Mutational analysis of a nanobody designed against inorganic pyrophosphatase

Target, inorganic pyrophosphatase: MENLFWSRLDQLIASSEIIIDRPKGSRHPRYPDFTYPLDYGYLTGTTTVDGHGVDVWQGSVEHRRLTAIACTVDIEKKDAEIKLIIGCTEEDIGIIEDFHNGPFQSAIIIRRE

Starting nanobody, numbered sequentially along the chain: QVQLQESGGGLVQAGGSLRLSCKASGITIKDLFMTWYRQAPGKERELVALIDDDGLIPTVDSVKGRFTISRDNVQNTVYLEMNNLKPEDTAVYYCNAVDIDTLVHYWGQGTQVTVSS

Modelled complex:
């Protein structure tokens, strides 16, 4: 059974648009040795502290289903966030998890049932 | 061809009621997210009601419970019942359908609602 949390995320996504502002292969703005391994962006009309939106990873498959979230904690930035994982294979999710686990940031993946 | 056709708009006195309809053809609305938006001149389009594929309806503060969305899957139609209308509700009202698996949006042409004081 699907809980209300996932239904609320679907409602947020359906009432928004995805903007990819960090395409696959582009450089990370703060850590120029890193490139984005998948399309990364945000939902329009949503708000975070940095003025962009709720963050989105967009993967390699044709569907745009929300299948997971990444829950990140960053001890350098002193923040915790969720990232939506949309249109991703299990391989894509593994890539996202590796991207968010480094010396100052950690993540867990919560998969939708 | 997919079409969403709004109807039921018009001129109404403040405090009155209207029922908007959105008839879909070329697509079945049963498993879609259906949304009503409105846009007043010089303003950004804003969400006023949503019903998701499970029938869940989030509350929208701008209309404060005065508007009710419903869906009739047999007639392939979504409705917006608007009560206690105010001049601030004057806008073009748009029906929107979203397939959550593809995030493809379908839009109607809009129907004008004008609320006189």
């Amino acid at each position: 059974m699907e809980n209300l949390f996932w239904s609320r995320l679907d409602q947020l996504i359906a009432s928004s648009e995805i903007i990819i502002d960090r395409p696959k292969g582009s450089r990370h703005p703060r850590y120029p040795d890193f490139t984005y391994p998948l399309d990364y962006g945000y939902l329009t009309g949503t708000t975070t502290v940095d003025g962009h939106g709720v963050d989105v990873w967009q993967g390699s498959v044709e569907h745009r289903r929300l299948t997971a979230i990444a829950c990140t904690v960053d001890i350098e930035k002193k923040d915790a966030e969720i990232k939506l994982i949309i249109g991703c294979t299990e391989e894509d999710i593994g890539i996202i998890e590796d991207f968010h686990n480094g010396p100052f940031q950690s993540a867990i993946i919560i998969r939708r049932e | 061809q997919v079409q969403l056709q709004e109807s039921g708009g018009g001129l109404v006195q403040a405090g009155g009621s209207l029922r908007l309809s959105c008839k879909a053809s070329g697509i079945t609305i049963k498993d879609l997210f259906m949304t009503w938006y409105r846009q007043a001149p010089g303003k950004e389009r804003e969400l006023v009601a949503l019903i998701d594929d499970d029938g869940l309806i989030p509350t929208v503060d701008s209309v404060k419970g005065r508007f009710t969305i419903s869906r009739d899957n047999v007639q392939n139609t979504v409705y917006l019942e608007m009560n206690n209308l105010k001049p601030e509700d004057t806008a073009v009202y748009y029906c929107n359908a979203v397939d959550i698996d593809t995030l493809v949006h379908y839009w109607g042409q809009g129907t004008q609602v004008t609320v006189s004081s």

All structures and binding outcomes below were computed rather than measured.

The first variant carried p.Ile100Leu in CDR3, where isoleucine rested against Asp10, Ile13 and Ala14 of a target helix. Predicted affinity decreased sharply, and no reliable binding arrangement emerged. Because leucine is an isomer of isoleucine, the loss probably reflected side-chain shape rather than hydrophobicity.

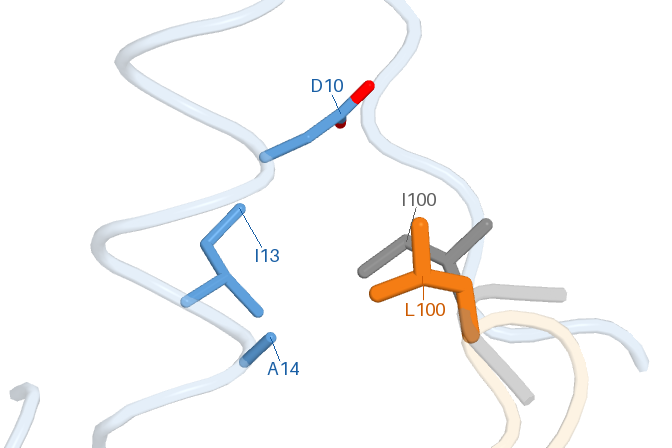
p.Ile100Leu near target Asp10, Ile13 and Ala14, with the old side chain gray, the new one orange and target residues blue. Here and below, any dashes link polar atoms that lie close in one sampled model; the text goes by what most predictions agree on, which may be fewer bonds.

In CDR2, p.Asp54Tyr replaced a residue that only grazed target Ser7. The variant was expected to be a weaker binder and could not be placed with confidence. So slight an original contact did not explain the loss.

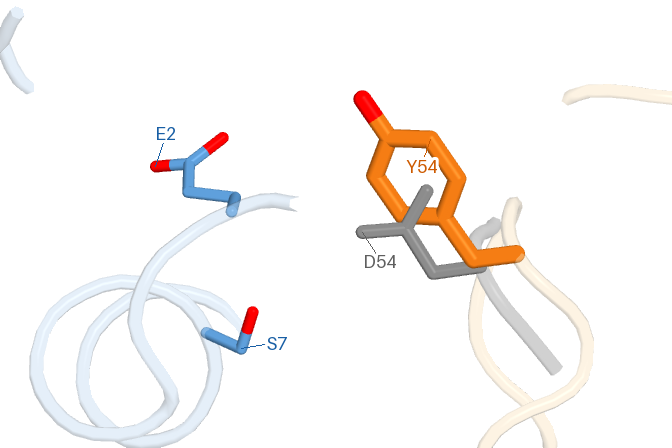
p.Asp54Tyr with target Glu2 and Ser7.

The mutation p.Ile100Val shortened the side chain facing target Asp10, Ile13 and Ala14. It was predicted to be severely damaging, leaving the complex uncertain. Valine keeps the branching of isoleucine but lacks a carbon, and may have reached the helix less well.

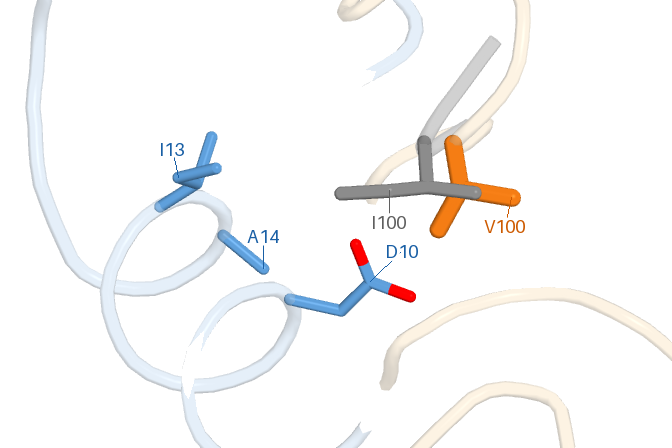
p.Ile100Val overlaid on the earlier pose, with target Asp10, Ile13 and Ala14.

Binder Asp52, which lay against target Gln11 and hydrogen-bonded to it, was changed by p.Asp52Pro. Predicted affinity decreased steeply, and no dependable complex was obtained. Proline cannot make that side-chain bond and restricts the backbone, so it may also have distorted CDR2.

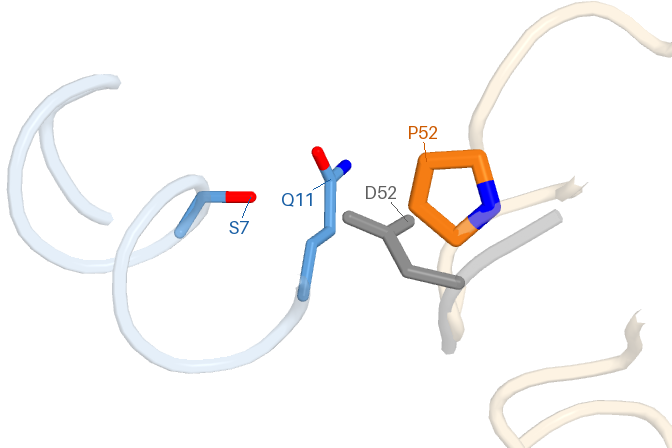
p.Asp52Pro with target Ser7 and Gln11.

In CDR1, p.Phe33Ser removed a ring that covered target Asp10, Gln11 and Ala14. A much weaker binder was expected, with no settled position on the target. Serine was probably too small and polar to cover this stretch of helix.

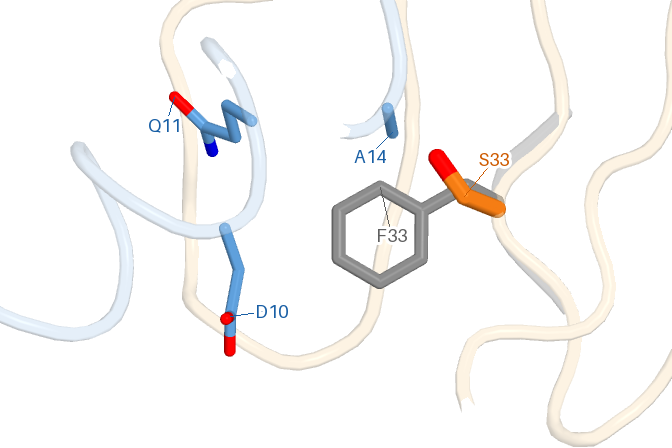
p.Phe33Ser overlaid on the earlier pose, with target Asp10, Gln11 and Ala14.

The next variant combined p.Leu50Ser, p.Pro58Leu and p.His105Phe. Leu50 and Pro58 both leaned on target Gln11, while His105 brushed target Ala14 and Ser16. The combination was predicted to be highly damaging and gave no trustworthy model. Disturbed packing around Gln11 was a plausible cause, but the mutations could not be judged separately.

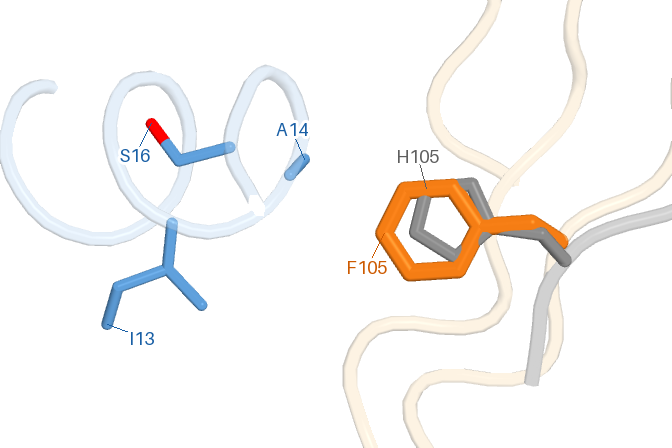
p.His105Phe with target Ile13, Ala14 and Ser16.

Together, p.Phe33Lys and p.Ile100Asn altered residues that shared target Asp10 and Ala14 and also met Gln11 and Ile13, respectively. Predicted affinity decreased greatly, and the binding mode was unresolved. Polar replacements likely stripped the helix of hydrophobic cover, whatever attraction lysine might have had for Asp10.

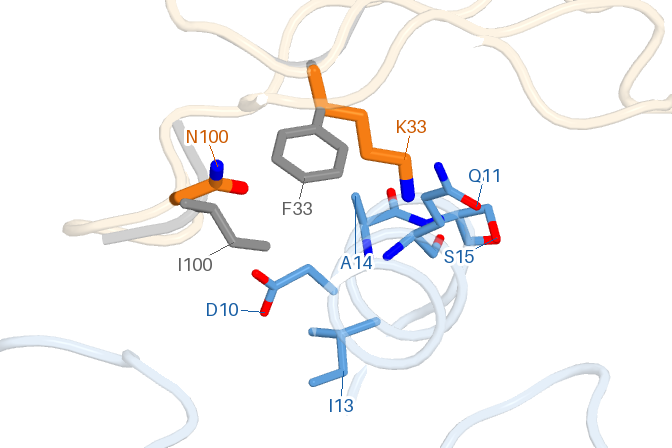
p.Phe33Lys and p.Ile100Asn overlaid on the earlier pose, with target Asp10, Gln11, Ile13 and Ala14.

The mutation p.Asp101Glu lengthened a CDR3 residue that formed a backbone-to-backbone hydrogen bond with target Arg64, and both a salt bridge and packing contact with target Arg65. It was predicted to be tolerated, with essentially no change, and was not adopted. Glutamate kept these interactions, suggesting that the target loop accepted an acid of either length.

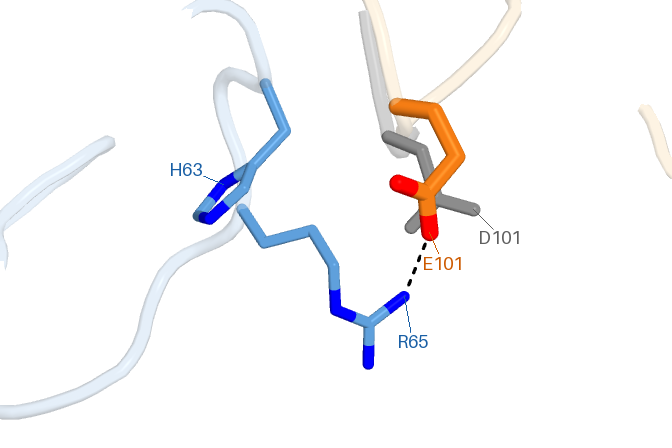
p.Asp101Glu with target His63 and Arg65.

Another variant brought together p.Pro58Lys, p.Thr102Glu and p.His105Thr. Pro58 sat against target Gln11, whereas Thr102 made only glancing contact with target Arg64, as did His105 with Ala14 and Ser16. It was expected to be a far weaker binder and could not be positioned reliably. Lysine may have been repelled by target Arg8, although no mutation was isolated.

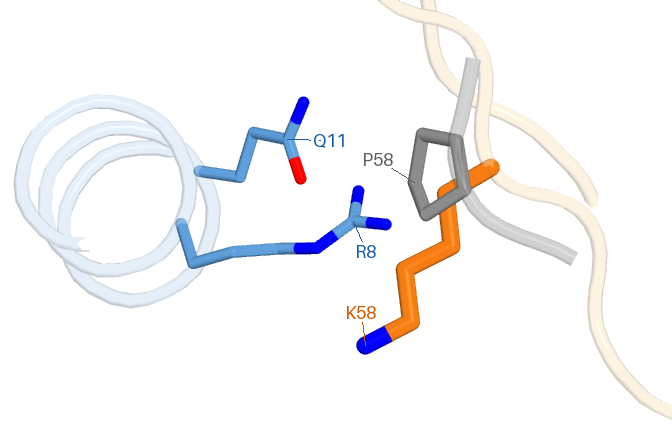
p.Pro58Lys overlaid on the earlier pose, with target Arg8 and Gln11.

The mutations p.Thr28Ile, p.Leu56Ile and p.Leu103Tyr were introduced together. Thr28 had no consistent partner, Leu56 skimmed target Leu4, Ser7 and Gln11, and Leu103 nestled against target Ile13 and Arg64. The set was predicted to be strongly damaging, and no credible complex resulted. Tyrosine may have been too bulky for the space leucine filled, though the other mutations could have contributed.

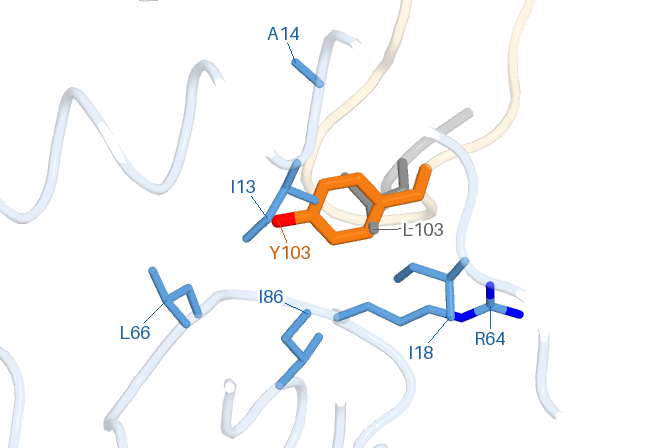
p.Leu103Tyr with target Ile13, Ile18, Arg64 and Leu66.

In CDR2, p.Leu56Ser was paired with p.Pro58Tyr, changing the leucine that lightly touched target Leu4, Ser7 and Gln11 and the proline that abutted Gln11. Predicted affinity increased, and this variant became the working design. Ser56 only brushed Gln11, Tyr58 grazed target Arg8 and Gln11, and binder Ile100 lost its packing with target Asp10. These contacts did not explain the gain; removing proline might have let the backbone settle differently.

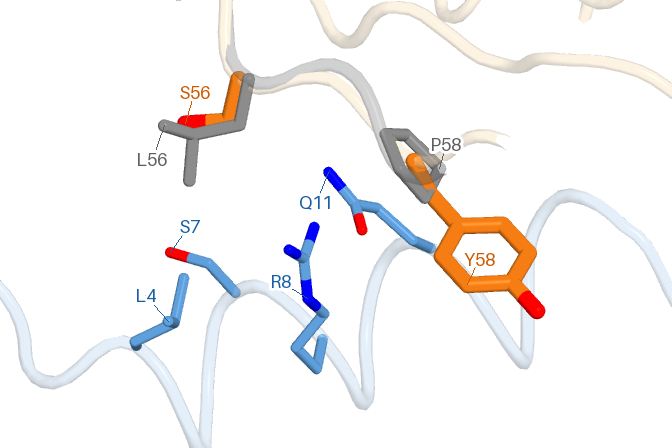
p.Leu56Ser and p.Pro58Tyr with target Leu4, Ser7, Arg8 and Gln11.

Next, p.Ser56Leu restored the original residue where serine had scarcely reached target Gln11. The result was expected to be a much stronger binder and became the working design, differing from the start only by p.Pro58Tyr. Leu56 now lay against target Leu4, Arg8 and Gln11, and a backbone hydrogen bond linked it to Gln11, while binder Asp52 lost its own bond to Gln11. The preceding gain therefore probably came from Tyr58, which appeared to help leucine engage the helix.

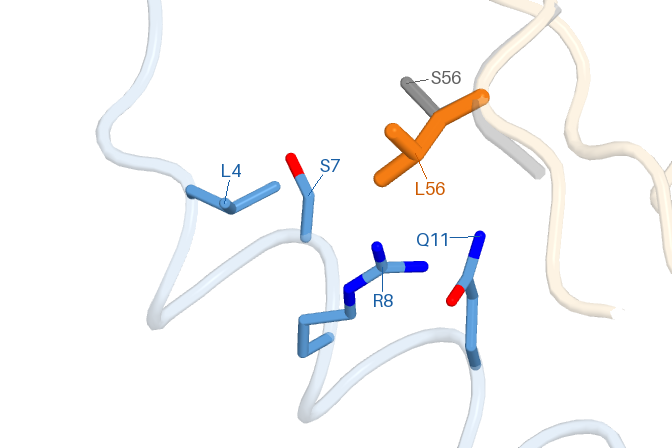
p.Ser56Leu with target Leu4, Ser7, Arg8 and Gln11.

The same positions were then changed by p.Leu56Glu and p.Tyr58Leu, replacing the leucine on target Leu4, Arg8 and Gln11 and the tyrosine at the edge of Arg8 and Gln11. Predicted affinity decreased. Glu56 kept the Leu4 contact and the backbone bond but no longer rested on Arg8 or Gln11, and Leu58 only grazed Gln11. Binder Asp52 regained its bond to Gln11, which apparently did not offset the reduced packing.

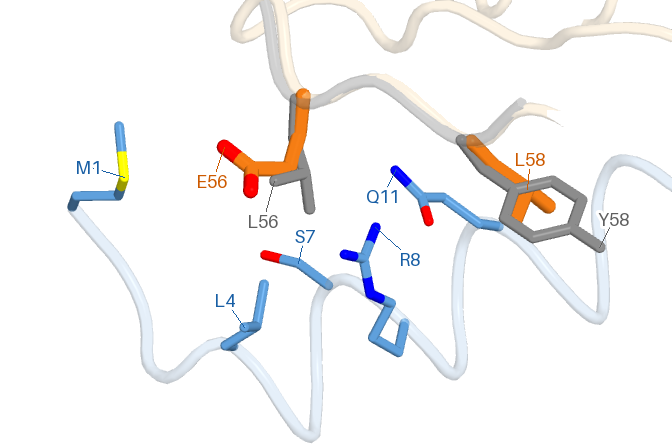
p.Leu56Glu and p.Tyr58Leu with target Leu4, Arg8 and Gln11.

In CDR3, p.Asp101Thr accompanied p.Thr102Glu. Asp101 held the backbone bond to target Arg64 and the salt bridge to Arg65, while Thr102 lightly met Arg64. This pair was predicted to be damaging. Thr101 preserved the backbone bond but lost the salt bridge, Glu102 brushed target Glu62 and His63, and binder Ile100 gained contact with target Ile13. The shifted negative charge probably suited the loop less well, having left an arginine for the vicinity of another acid.

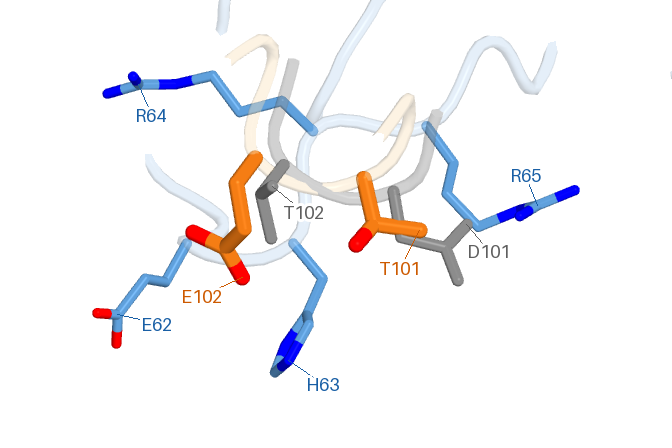
p.Asp101Thr and p.Thr102Glu with target Glu62, His63, Arg64 and Arg65.

A further variant comprised p.Tyr58Phe, p.Ile100Ala and p.Leu103Val. Tyr58 skimmed target Arg8 and Gln11, Ile100 covered target Asp10 and Ala14, and Leu103 met target Ile13, Ile18 and Arg64. A considerably weaker binder was expected. Phe58 kept the same light contacts, but Ala100 lost the helix and merely grazed target Arg64 and Arg65, and Val103 no longer reached Ile18. The smaller CDR3 side chains were the likelier cause, despite a new hydrogen bond from binder His105 to the backbone of target Ser16.

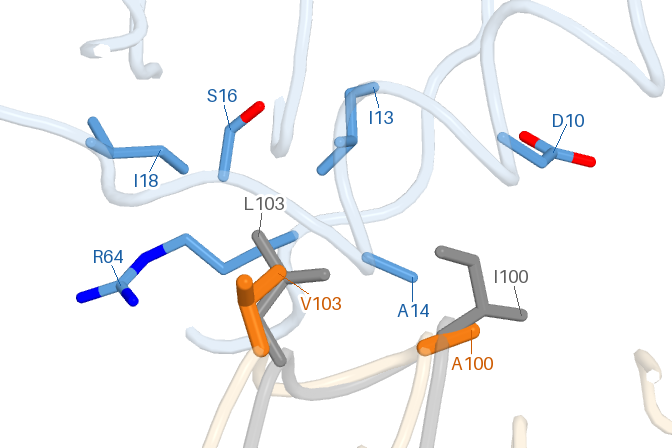
p.Ile100Ala and p.Leu103Val with target Asp10, Ile13, Ala14, Ile18 and Arg64.

The mutation p.Phe33Lys was next combined with p.His105Met, replacing the ring over target Asp10, Gln11 and Ala14 and the histidine bordering Ala14 and Ser16. Predicted affinity decreased drastically, and the binder's placement was uncertain. This was consistent with the earlier losses on removing Phe33, although lysine was never tested alone.

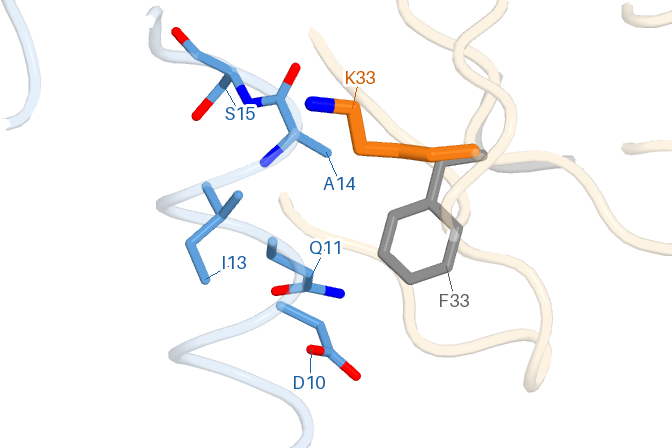
p.Phe33Lys overlaid on the earlier pose, with target Asp10, Gln11 and Ala14.

The following variant carried p.Thr28Ser, p.Val98Phe and p.Ile100Tyr. Thr28 lacked a stable partner, Val98 touched target Ala14, and Ile100 lay on Asp10 and Ala14. The combination was predicted to be advantageous and became the working design. Ser28 still had no regular contact, whereas Phe98 spanned target Ile13 and Ala14. Tyr100 lay against target Asp10, Ile13 and Arg65 and hydrogen-bonded to Asp10 and the backbone of Leu66.

Elsewhere, binder Tyr37 gained a hydrogen bond to the backbone of target Ser15, and binder Asp53 a salt bridge with target Arg65. The backbone bond of binder Asp101 moved from target Arg64 to His63, and binder Leu56 lost its packing on target Arg8 and Gln11. The rings likely filled more of the interface, with tyrosine linking helix and loop as the aliphatic residues had not, but no single mutation could be credited.

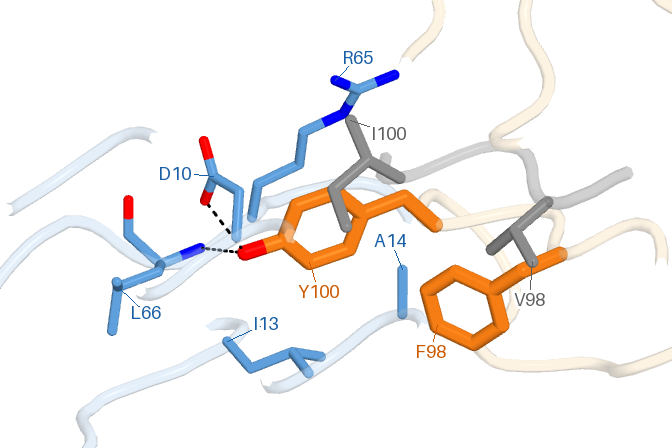
p.Val98Phe and p.Ile100Tyr with target Asp10, Ile13, Ala14, Arg65 and Leu66.

The mutations p.Asp53Glu, p.Leu56Phe and p.Asn96Phe were then applied together. Asp53 paired with target Arg65, Leu56 contacted target Leu4 and made the backbone bond to Gln11, and Asn96 just reached target Ala14. The variant was predicted to be very damaging, and no convincing complex was found. All three side chains grew, so crowding was possible, but the cause remained unassigned.

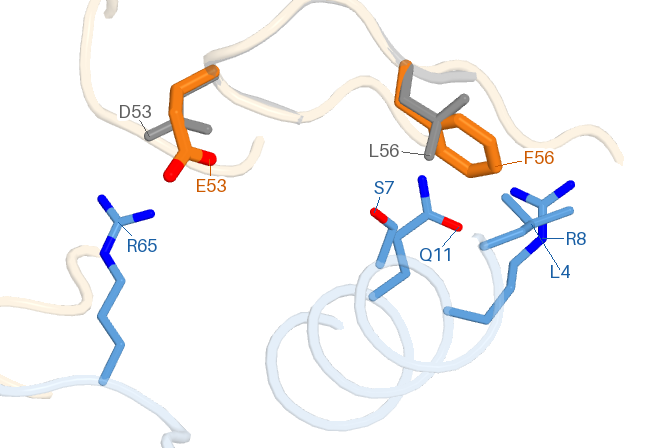
p.Asp53Glu and p.Leu56Phe overlaid on the earlier pose, with target Leu4, Gln11 and Arg65.

The best design overall carried p.Thr28Ser, p.Pro58Tyr, p.Val98Phe and p.Ile100Tyr. It was expected to be a much stronger binder than the starting nanobody, and its interface was modelled with confidence.

Final sequence: QVQLQESGGGLVQAGGSLRLSCKASGISIKDLFMTWYRQAPGKERELVALIDDDGLIYTVDSVKGRFTISRDNVQNTVYLEMNNLKPEDTAVYYCNAFDYDTLVHYWGQGTQVTVSS

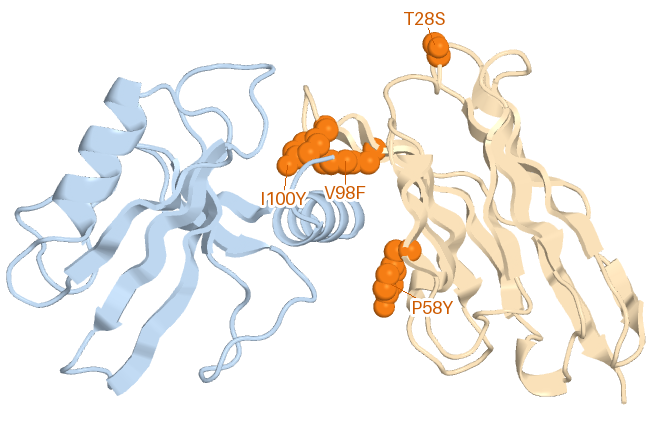
The whole final complex, with the target pale blue, the binder pale orange and side chains that differ from the start as orange spheres.

Overall, the predictions favored broad hydrophobic cover of the target helix from Leu4 to Ala14. On the binder, this meant an aromatic ring at position 33 and leucines at 50 and 56, facing target Gln11 and Leu4, respectively. Tyrosine was favored at 58 despite little direct contact. Phe98 and Tyr100 were favored as a pair over target Ile13, with tyrosine adding hydrogen bonds, and leucine at 103 reached target Ile18. The target loop was best met by acids at binder positions 53 and 101, both pairing with Arg65; glutamate also served at 101 in the starting design. Hydrogen bonds from binder Tyr37, Leu56, Ile57 and His105 completed the modelled interface.

The predictions disfavored serine at binder position 33, proline at 52, tyrosine at 54, serine in place of leucine at 56, and leucine or valine at 100. Less certainly, because they were tested only in combinations, they also argued against lysine at 33, alanine or asparagine at 100, losing the acid at 101, and resizing Leu103.